# Side-chain swaps in a minibinder against ribosomal protein uL29

The target is large ribosomal subunit protein uL29 from Pseudomonadota.

Target sequence: MKVQELREKNLSELGKELLSLRRAQFGLRLQHRTQQLANVSQINKVRKDIARLKTIIREKTGQL

Starting binder sequence: SRAAKAFLPLMKAVGRLTDVVLLADGDDDIDEDAADDDMSPSPANSKKKLKAFMNAAKNLKKAGASDDLMKSIKVFYKFSKNILEND

Co-folded model of the target and the binder:
């Protein structure tokens, strides 16, 4: 997920993306909890994408 | 903008709701203000976080959020409620 592409999105699109990532995070955590998670690094990837998305959202709401 | 200001509380409520699940899983990666004192994974706390999410979503709708965004919010709410109730 590229930062430049995120900055081109409006808050509605960023919100949808955030909700999608949070839903994915829930799913990965449930798989980990039941020991069915095939790739633990996906949890870390989703965390990084969420953090990046939150930074962009703060920029749009605080800077713009 | 009213929508932008209403979006931040929603984002915070989503993070707090997700962190209840993460804490139950033993993960230390707590989002934003998720480190407040009432993050225990319990039915009462889960219900409280779901309620806070719905209140923030109602405020965002009043601030003029698009129908598409509100639909995504409803999907996430139902998904989260199902997870927390069947945990």
């Amino acid at each position: 997920m590229k930062v430049q592409e995120l900055r081109e999105k409006n808050l509605s699109e960023l919100g949808k993306e955030l909700l999608s990532l949070r839903r994915a995070q829930f799913g990965l955590r449930l798989q980990h909890r039941t020991q069915q998670l095939a790739n633990v690094s996906q949890i870390n990837k989703v965390r990084k994408d969420i953090a990046r998305l939150k930074t962009i959202i703060r920029e749009k709401t605080g800077q713009l | 903008s009213r929508a932008a200001k209403a979006f931040l509380p929603l984002m915070k409520a989503v993070g707090r709701l997700t962190d209840v699940v993460l804490l139950a899983d033993g993960d230390d990666d707590i989002d934003e203000d998720a480190a407040d004192d009432d993050m225990s994974p319990s039915p009462a706390n889960s219900k409280k976080k779901l309620k806070a999410f719905m209140n923030a979503a109602k405020n965002l709708k009043k601030a003029g959020a698009s129908d598409d965004l509100m639909k995504s919010i409803k999907v996430f709410y139902k998904f989260s409620k199902n997870i927390l109730e069947n945990d």

Every structure and effect described here comes from a model's prediction of the interface, not from measurement.

1. Q: The binder's Val14 rests against target Arg22, and its Phe76 against target Leu19, Arg22, Arg23 and Phe26. What happens with aspartate in place of Val14 and tryptophan in place of Phe76? A: Predicted binding is greatly reduced, and the parent sequence stays. The model cannot place this mutant reliably. A charge at a nonpolar position or an oversized ring could each spoil the fit, but their effects cannot be separated.

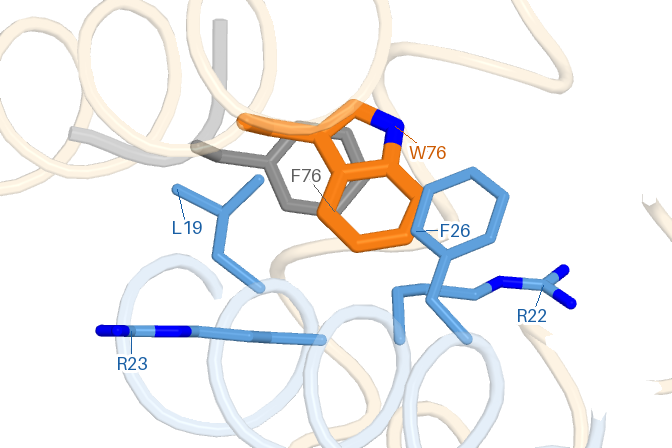
Tryptophan in place of Phe76, overlaid on the parent pose, with the old side chain gray, the new one orange, and target Leu19, Arg22, Arg23 and Phe26 blue. Here and below, any dashes link polar atoms that lie close in one sampled model; the text counts only contacts that most of the models share.

2. Q: Asp68, in the binder's third helix, lies against target Lys16 and forms a salt bridge with it. What does glutamate in place of Asp68 do? A: Predicted binding is essentially unchanged, and the swap is not kept. Glutamate makes the same contacts, probably because the flexible lysine accommodates an acid one carbon longer.

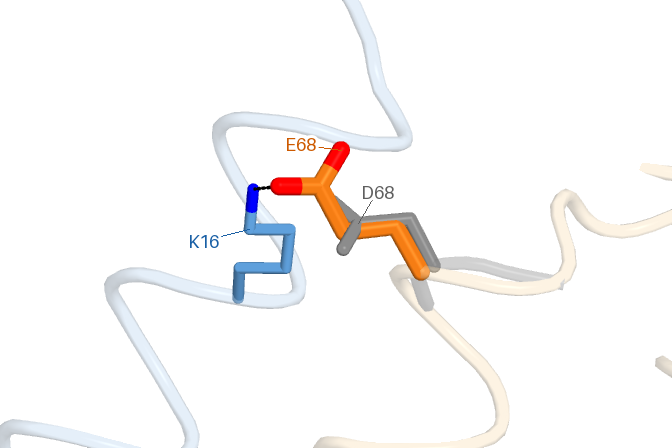
Glutamate in place of Asp68, with target Lys16.

3. Q: Binder Asp25 pairs with target Arg29, binder Asp31 pairs with target Arg22 and Lys54, and binder Leu69 touches target Ser12 and Gly15. How does a mutant fare with leucine in place of Asp25, glutamate in place of Asp31 and lysine in place of Leu69? A: It is disfavored by the calculation and set aside. No dependable pose emerges. Lysine may be unwelcome on this positively charged target surface, though any of the swaps could contribute.

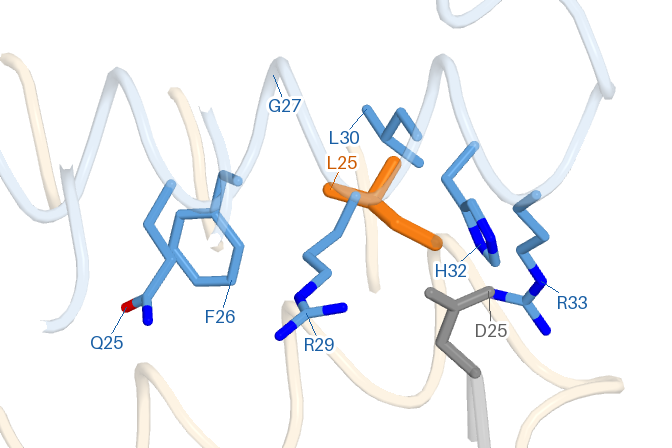
Leucine in place of Asp25, overlaid on the parent pose, with target residues including Phe26, Arg29, Leu30 and Arg33.

4. Q: In the binder, Phe7 contacts the target's Leu11, Gly15 and Ile57, Leu17 grazes the target's Phe26, and Asp27 forms a salt bridge with the target's Arg29. What follows from glycine in place of Phe7, serine in place of Leu17 and asparagine in place of Asp27? A: Computed binding goes down sharply, so the parent sequence stands. The binding geometry is uncertain. Glycine removes a large nonpolar side chain, and both it and serine may loosen the first helix, but no swap can be singled out.

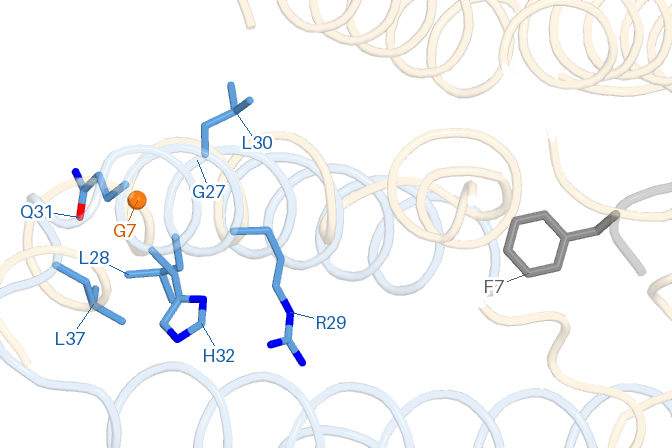
Glycine in place of Phe7, overlaid on the parent pose, in a view that includes target Leu28, Arg29, Leu30 and Leu37.

5. Q: Binder Thr18 sits against target Arg22 and Phe26, while the binder's loop residues Asp27 and Asp87 form salt bridges with target Arg29 and Arg33, respectively. What is the effect of serine in place of Thr18, glycine in place of Asp27 and glutamine in place of Asp87? A: Predicted binding is improved, and this mutant becomes the parent sequence. Ser18 keeps threonine's partners, Gly27 only brushes target Arg29, and Gln87 has no lasting contact. Binder Asp29 stops packing against target Arg47 but forms salt bridges with both it and target Arg29. These contacts do not explain the gain, though they suggest that the lost salt bridges are dispensable.

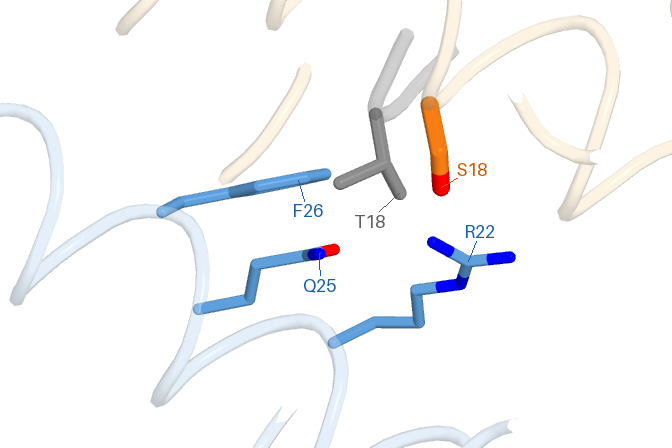
Serine in place of Thr18, with target Arg22, Gln25 and Phe26.

6. Q: The binder's loop residue Asp29 pairs with target Arg29 and Arg47. What does histidine in place of Asp29 do? A: Computed binding holds about level, and aspartate stays. Histidine lies against target Arg47 and hydrogen-bonds to it, while binder Met11 and Glu32 pick up contacts with target Arg58. These may offset the lost charge pairs.

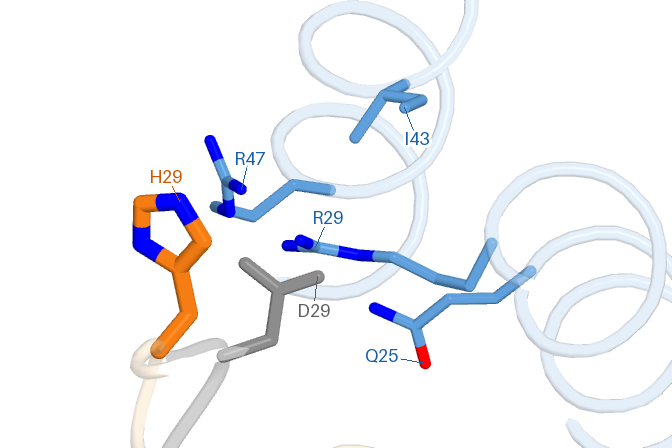
Histidine in place of Asp29, with target Gln25, Arg29, Ile43 and Arg47.

7. Q: Phe76, in the binder's third helix, nestles among target Leu19, Arg22, Arg23 and Phe26. How does aspartate in place of Phe76 fare? A: The swap is predicted to diminish binding greatly and is dropped. Asp76 still touches target Leu19 and forms a salt bridge with Arg23, but loses Arg22 and Phe26. Binder Ser18 and Leu22 also lose contacts. One charge pair apparently cannot replace a ring fitted against nonpolar side chains and arginine stems.

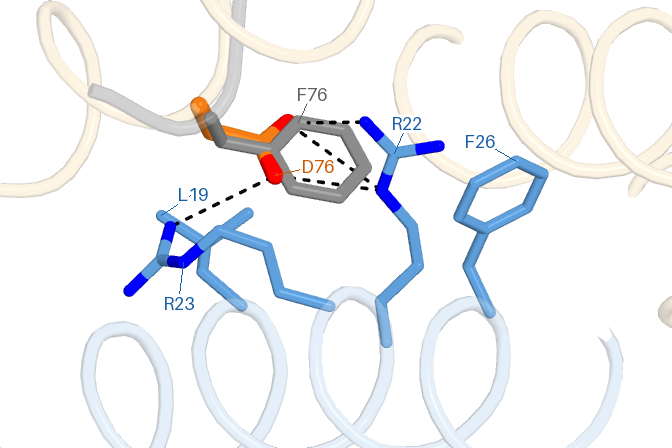
Aspartate in place of Phe76, with target Leu19, Arg22, Arg23 and Phe26.

8. Q: Binder Ser72, in the same helix, just reaches target Lys16 and Leu19. What comes of glutamine in place of Ser72? A: Predicted binding is about the same, so serine remains. The longer side chain rests on target Lys16, but probably adds little at a lysine already engaged by binder Asp68.

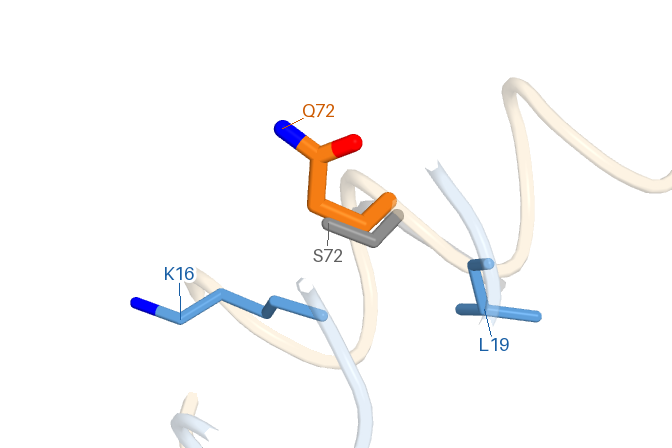
Glutamine in place of Ser72, with target Lys16 and Leu19.

9. Q: In the binder's first helix, Ser18 touches target Arg22 and Phe26, and Asp25 now leans on target Arg33. What happens with threonine in place of Ser18 and asparagine in place of Asp25? A: The calculation shows no clear preference, and neither swap is kept. Thr18 has the same partners as serine. Asn25 touches target Leu30 and Arg33 and hydrogen-bonds to the latter. Unless the two effects cancel, both swaps seem roughly neutral.

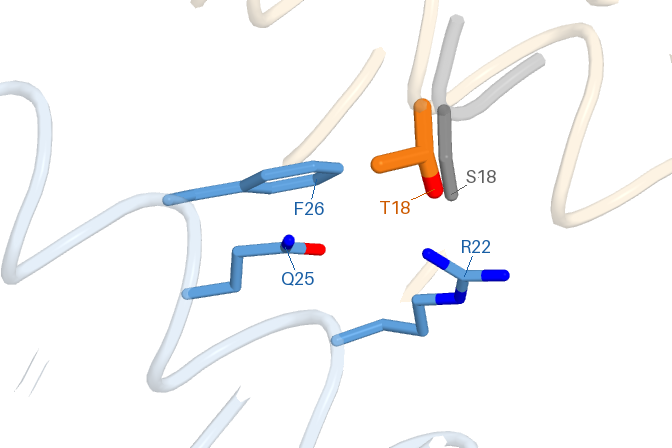
Threonine in place of Ser18, with target Arg22, Gln25 and Phe26.

10. Q: Asp25 lies at the end of the binder's first helix, against target Arg33. What does leucine in place of Asp25 do by itself? A: Computed binding goes up markedly, giving a new parent sequence. Leu25 settles against target Phe26, Arg29 and Leu30, and the backbone of binder Ala24 gains a hydrogen bond to target Arg33. Despite the nearby arginines, this site seems to suit a nonpolar side chain that covers the target's ring and leucine. The loss in mutant 3 therefore probably involves the accompanying swaps.

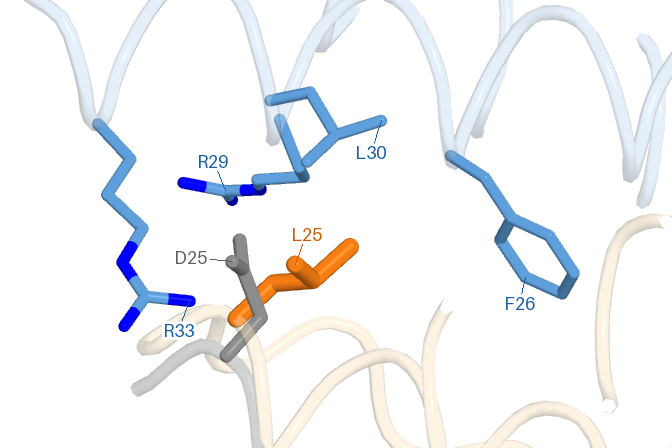
Leucine in place of Asp25, with target Phe26, Arg29, Leu30 and Arg33.

11. Q: Binder Phe76 still contacts target Leu19, Arg22, Arg23 and Phe26. What is the result of isoleucine in place of Phe76? A: The mutant is far less likely to bind, by the model, and is discarded. It has no trustworthy pose to inspect. Nonpolar character alone appears insufficient here, perhaps because a short, branched side chain lacks phenylalanine's reach and flat face.

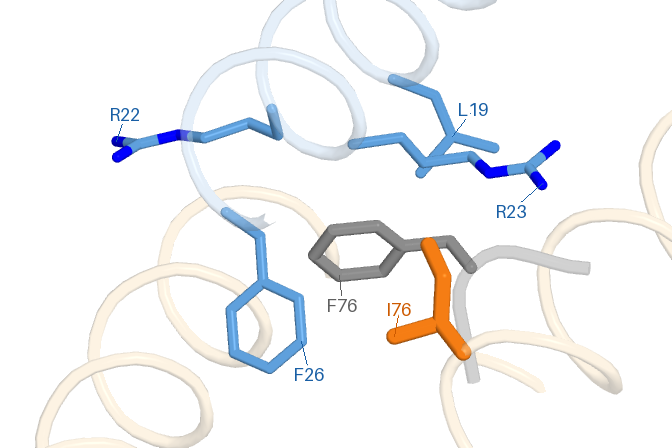
Isoleucine in place of Phe76, with target Leu19, Arg22, Arg23 and Phe26.

12. Q: Binder Phe7 meets target Leu11, Gly15 and Ile57, and binder Leu22 meets target Gln25, Phe26 and Arg29. What about methionine in place of Phe7 and asparagine in place of Leu22? A: Predicted binding is effectively unchanged, and the parent sequence stays. Met7 retains only target Leu11, while Asn22 touches target Gln25 and Phe26 and hydrogen-bonds to the glutamine. Binder Ile83 loses target Leu30, but new contacts from binder Ala4 to target Thr61, and from binder Leu8 and Met11 to target Arg58, may compensate.

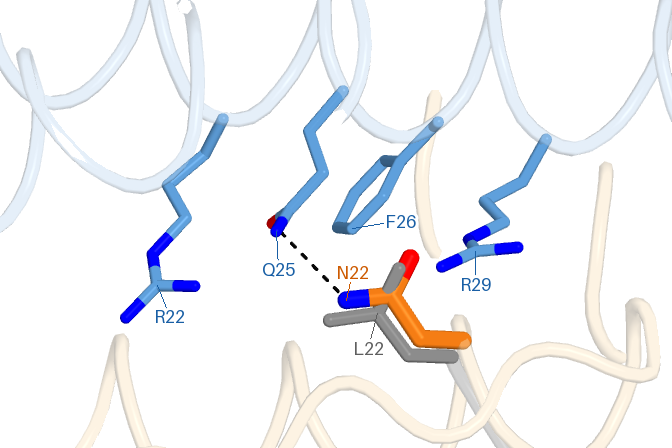
Asparagine in place of Leu22, with target Arg22, Gln25, Phe26 and Arg29.

13. Q: The binder's Asp28 and Asp29 both pair with target Arg29 and Arg47, and Asp29 also touches target Gln25. Binder Phe76 sits among target Leu19, Arg22, Arg23 and Phe26. What follows from glutamate in place of Asp28, glutamine in place of Asp29 and glutamate in place of Phe76? A: The combination is strongly disfavored by the calculation and is not kept. Both loop positions lose their salt bridges. Glu76 touches target Leu19 and pairs with Arg23, but neither it nor binder Ser18 holds target Arg22 or Phe26. The resemblance to mutant 7 suggests that the missing ring matters, although the loop swaps may add to the loss.

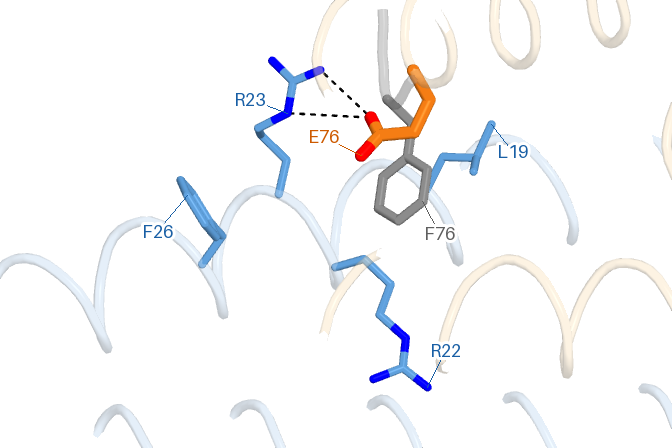
Glutamate in place of Phe76, with target Leu19, Arg22, Arg23 and Phe26.

14. Q: Binder Ser18 lies against target Arg22 and Phe26, and binder Asp68 pairs with target Lys16. What happens with glutamate in place of Ser18 and glutamate in place of Asp68? A: Computed binding goes down steeply, and both swaps are dropped. The model finds no convincing arrangement. Since Glu68 alone is neutral in mutant 2, suspicion falls on Glu18, whose length and charge may fit poorly beside the target's ring.

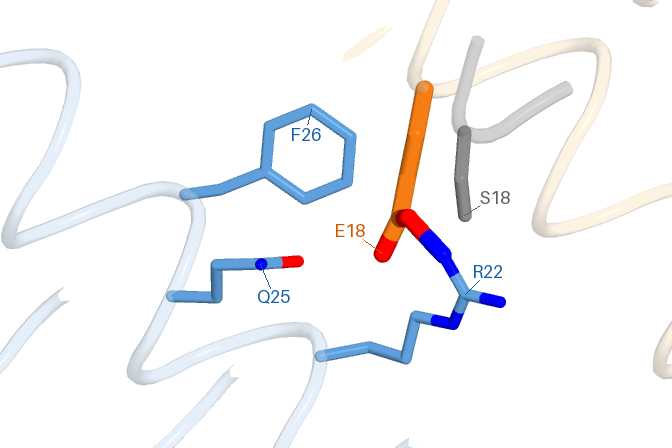
Glutamate in place of Ser18, with target Arg22, Gln25 and Phe26.

15. Q: Val21, in the binder's first helix, touches target Phe26. What does phenylalanine in place of Val21 do? A: The mutant is about as likely to bind as the parent sequence, by the model, and valine stays. The new ring also meets target Phe26. Binder Val14, Leu25 and Ser72 gain contacts while binder Ser18 and Leu69 lose some, which suggests an even trade.

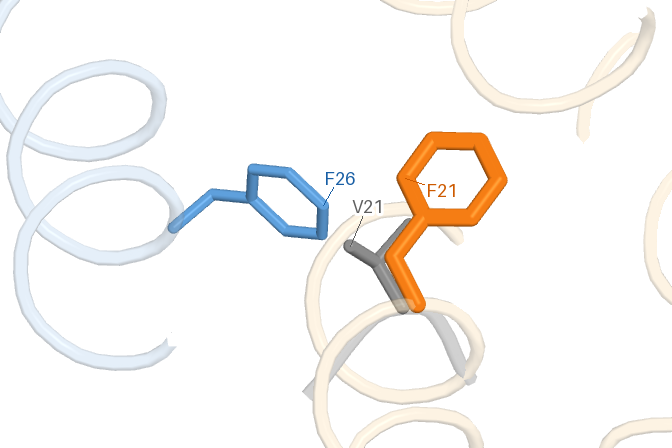
Phenylalanine in place of Val21, with target Phe26.

16. Q: The binder's Val21, Leu22 and Leu25 all touch target Phe26, and between them the leucines also reach target Gln25, Arg29 and Leu30. What comes of tyrosine in place of Val21, tyrosine in place of Leu22 and aspartate in place of Leu25? A: Predicted binding is severely reduced, so the parent sequence stands. Tyr21 keeps target Phe26, Tyr22 keeps only target Arg29, and Asp25 scarcely reaches that arginine. The hydrogen bond from binder Ala24 to target Arg33 disappears. Reversing mutant 10 probably explains much of the loss, though the bulky tyrosines may contribute.

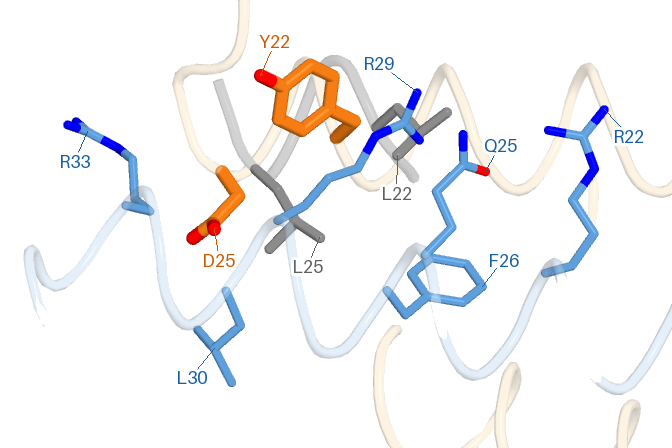
Aspartate in place of Leu25 and tyrosine in place of Leu22, with target residues including Gln25, Phe26, Arg29, Leu30 and Arg33.

17. Q: Asp19, in the binder's first helix, has no consistent target partner, and Gly27 in the following loop skims target Arg29. What is the effect of asparagine in place of Asp19 and alanine in place of Gly27? A: The pair is predicted to boost binding and enters the parent sequence. Asn19 still lacks a partner, Ala27 rests on target Arg29, and binder Ser72 gains contact with target Lys16. Alanine may add packing and stiffen the loop, while asparagine may ease repulsion among the binder's acids, but neither is tested alone.

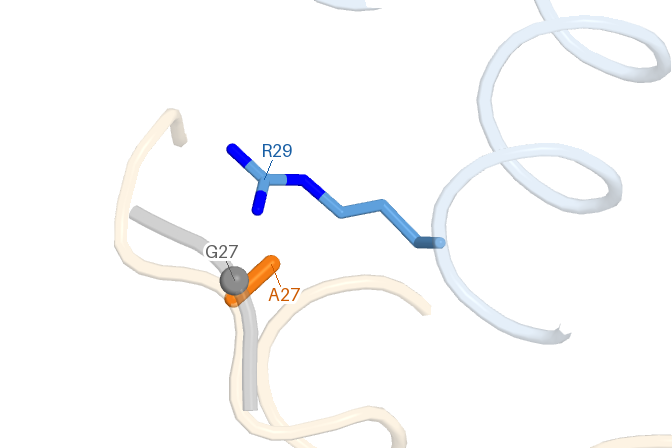
Alanine in place of Gly27, with target Arg29.

18. Q: Phe79, in the binder's third helix, lies against target Arg23 and Phe26. How does threonine in place of Phe79 fare? A: Computed binding hardly moves, and the swap is not adopted. Thr79 gives up target Phe26, and binder Ile83 loses target Leu30. However, threonine still touches target Arg23 and adds a hydrogen bond to it, which may make up the difference.

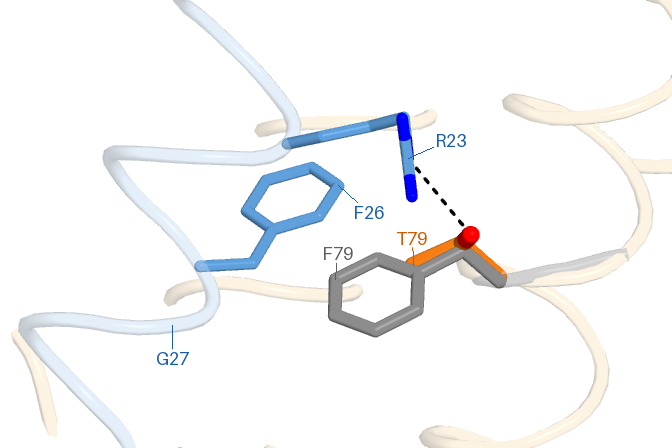
Threonine in place of Phe79, with target Arg23, Phe26 and Gly27.

The best design overall is mutant 17, whose predicted binding is greatly improved over the start and whose interface is modelled with confidence. It carries serine in place of Thr18, asparagine in place of Asp19, leucine in place of Asp25, alanine in place of Asp27 and glutamine in place of Asp87.

Final binder sequence: SRAAKAFLPLMKAVGRLSNVVLLALGADDIDEDAADDDMSPSPANSKKKLKAFMNAAKNLKKAGASDDLMKSIKVFYKFSKNILENQ

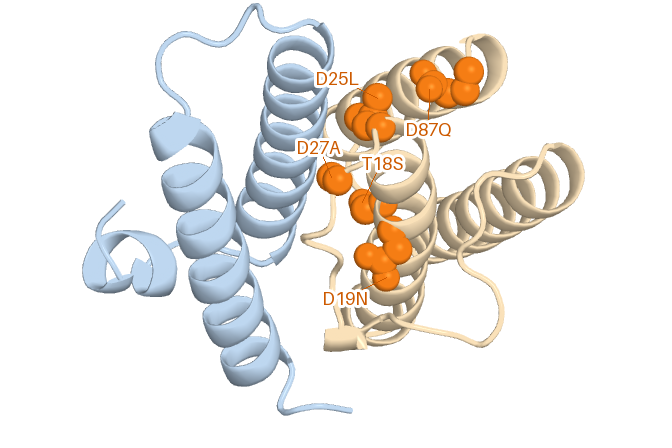
The whole final complex, with the target pale blue, the binder pale orange, and side chains that differ from the start as orange spheres.

The predictions favor a binder that covers the target's nonpolar surface at Leu19, Phe26 and Leu30, along with the neighboring arginine stems. The clearest preferences are phenylalanine at binder position 76 and leucine at 25. A small serine or threonine suits position 18, and alanine at 27 is favored together with asparagine at 19. In the modelled complex, binder Phe7 and Met11 extend the nonpolar contact to target Ile57, while binder Asp29, Asp31, Asp33 and Asp68 pair with target arginines and lysines. Binder positions 21, 29, 68, 72 and 79 each tolerate the single swap tried there, without a clear gain.

The predictions argue against an acid or isoleucine at binder position 76, aspartate at 25 and probably glutamate at 18. Although this target is rich in positive charge, the calculation favors well-fitted, uncharged side chains around its Phe26, with acids left to the edges of the interface.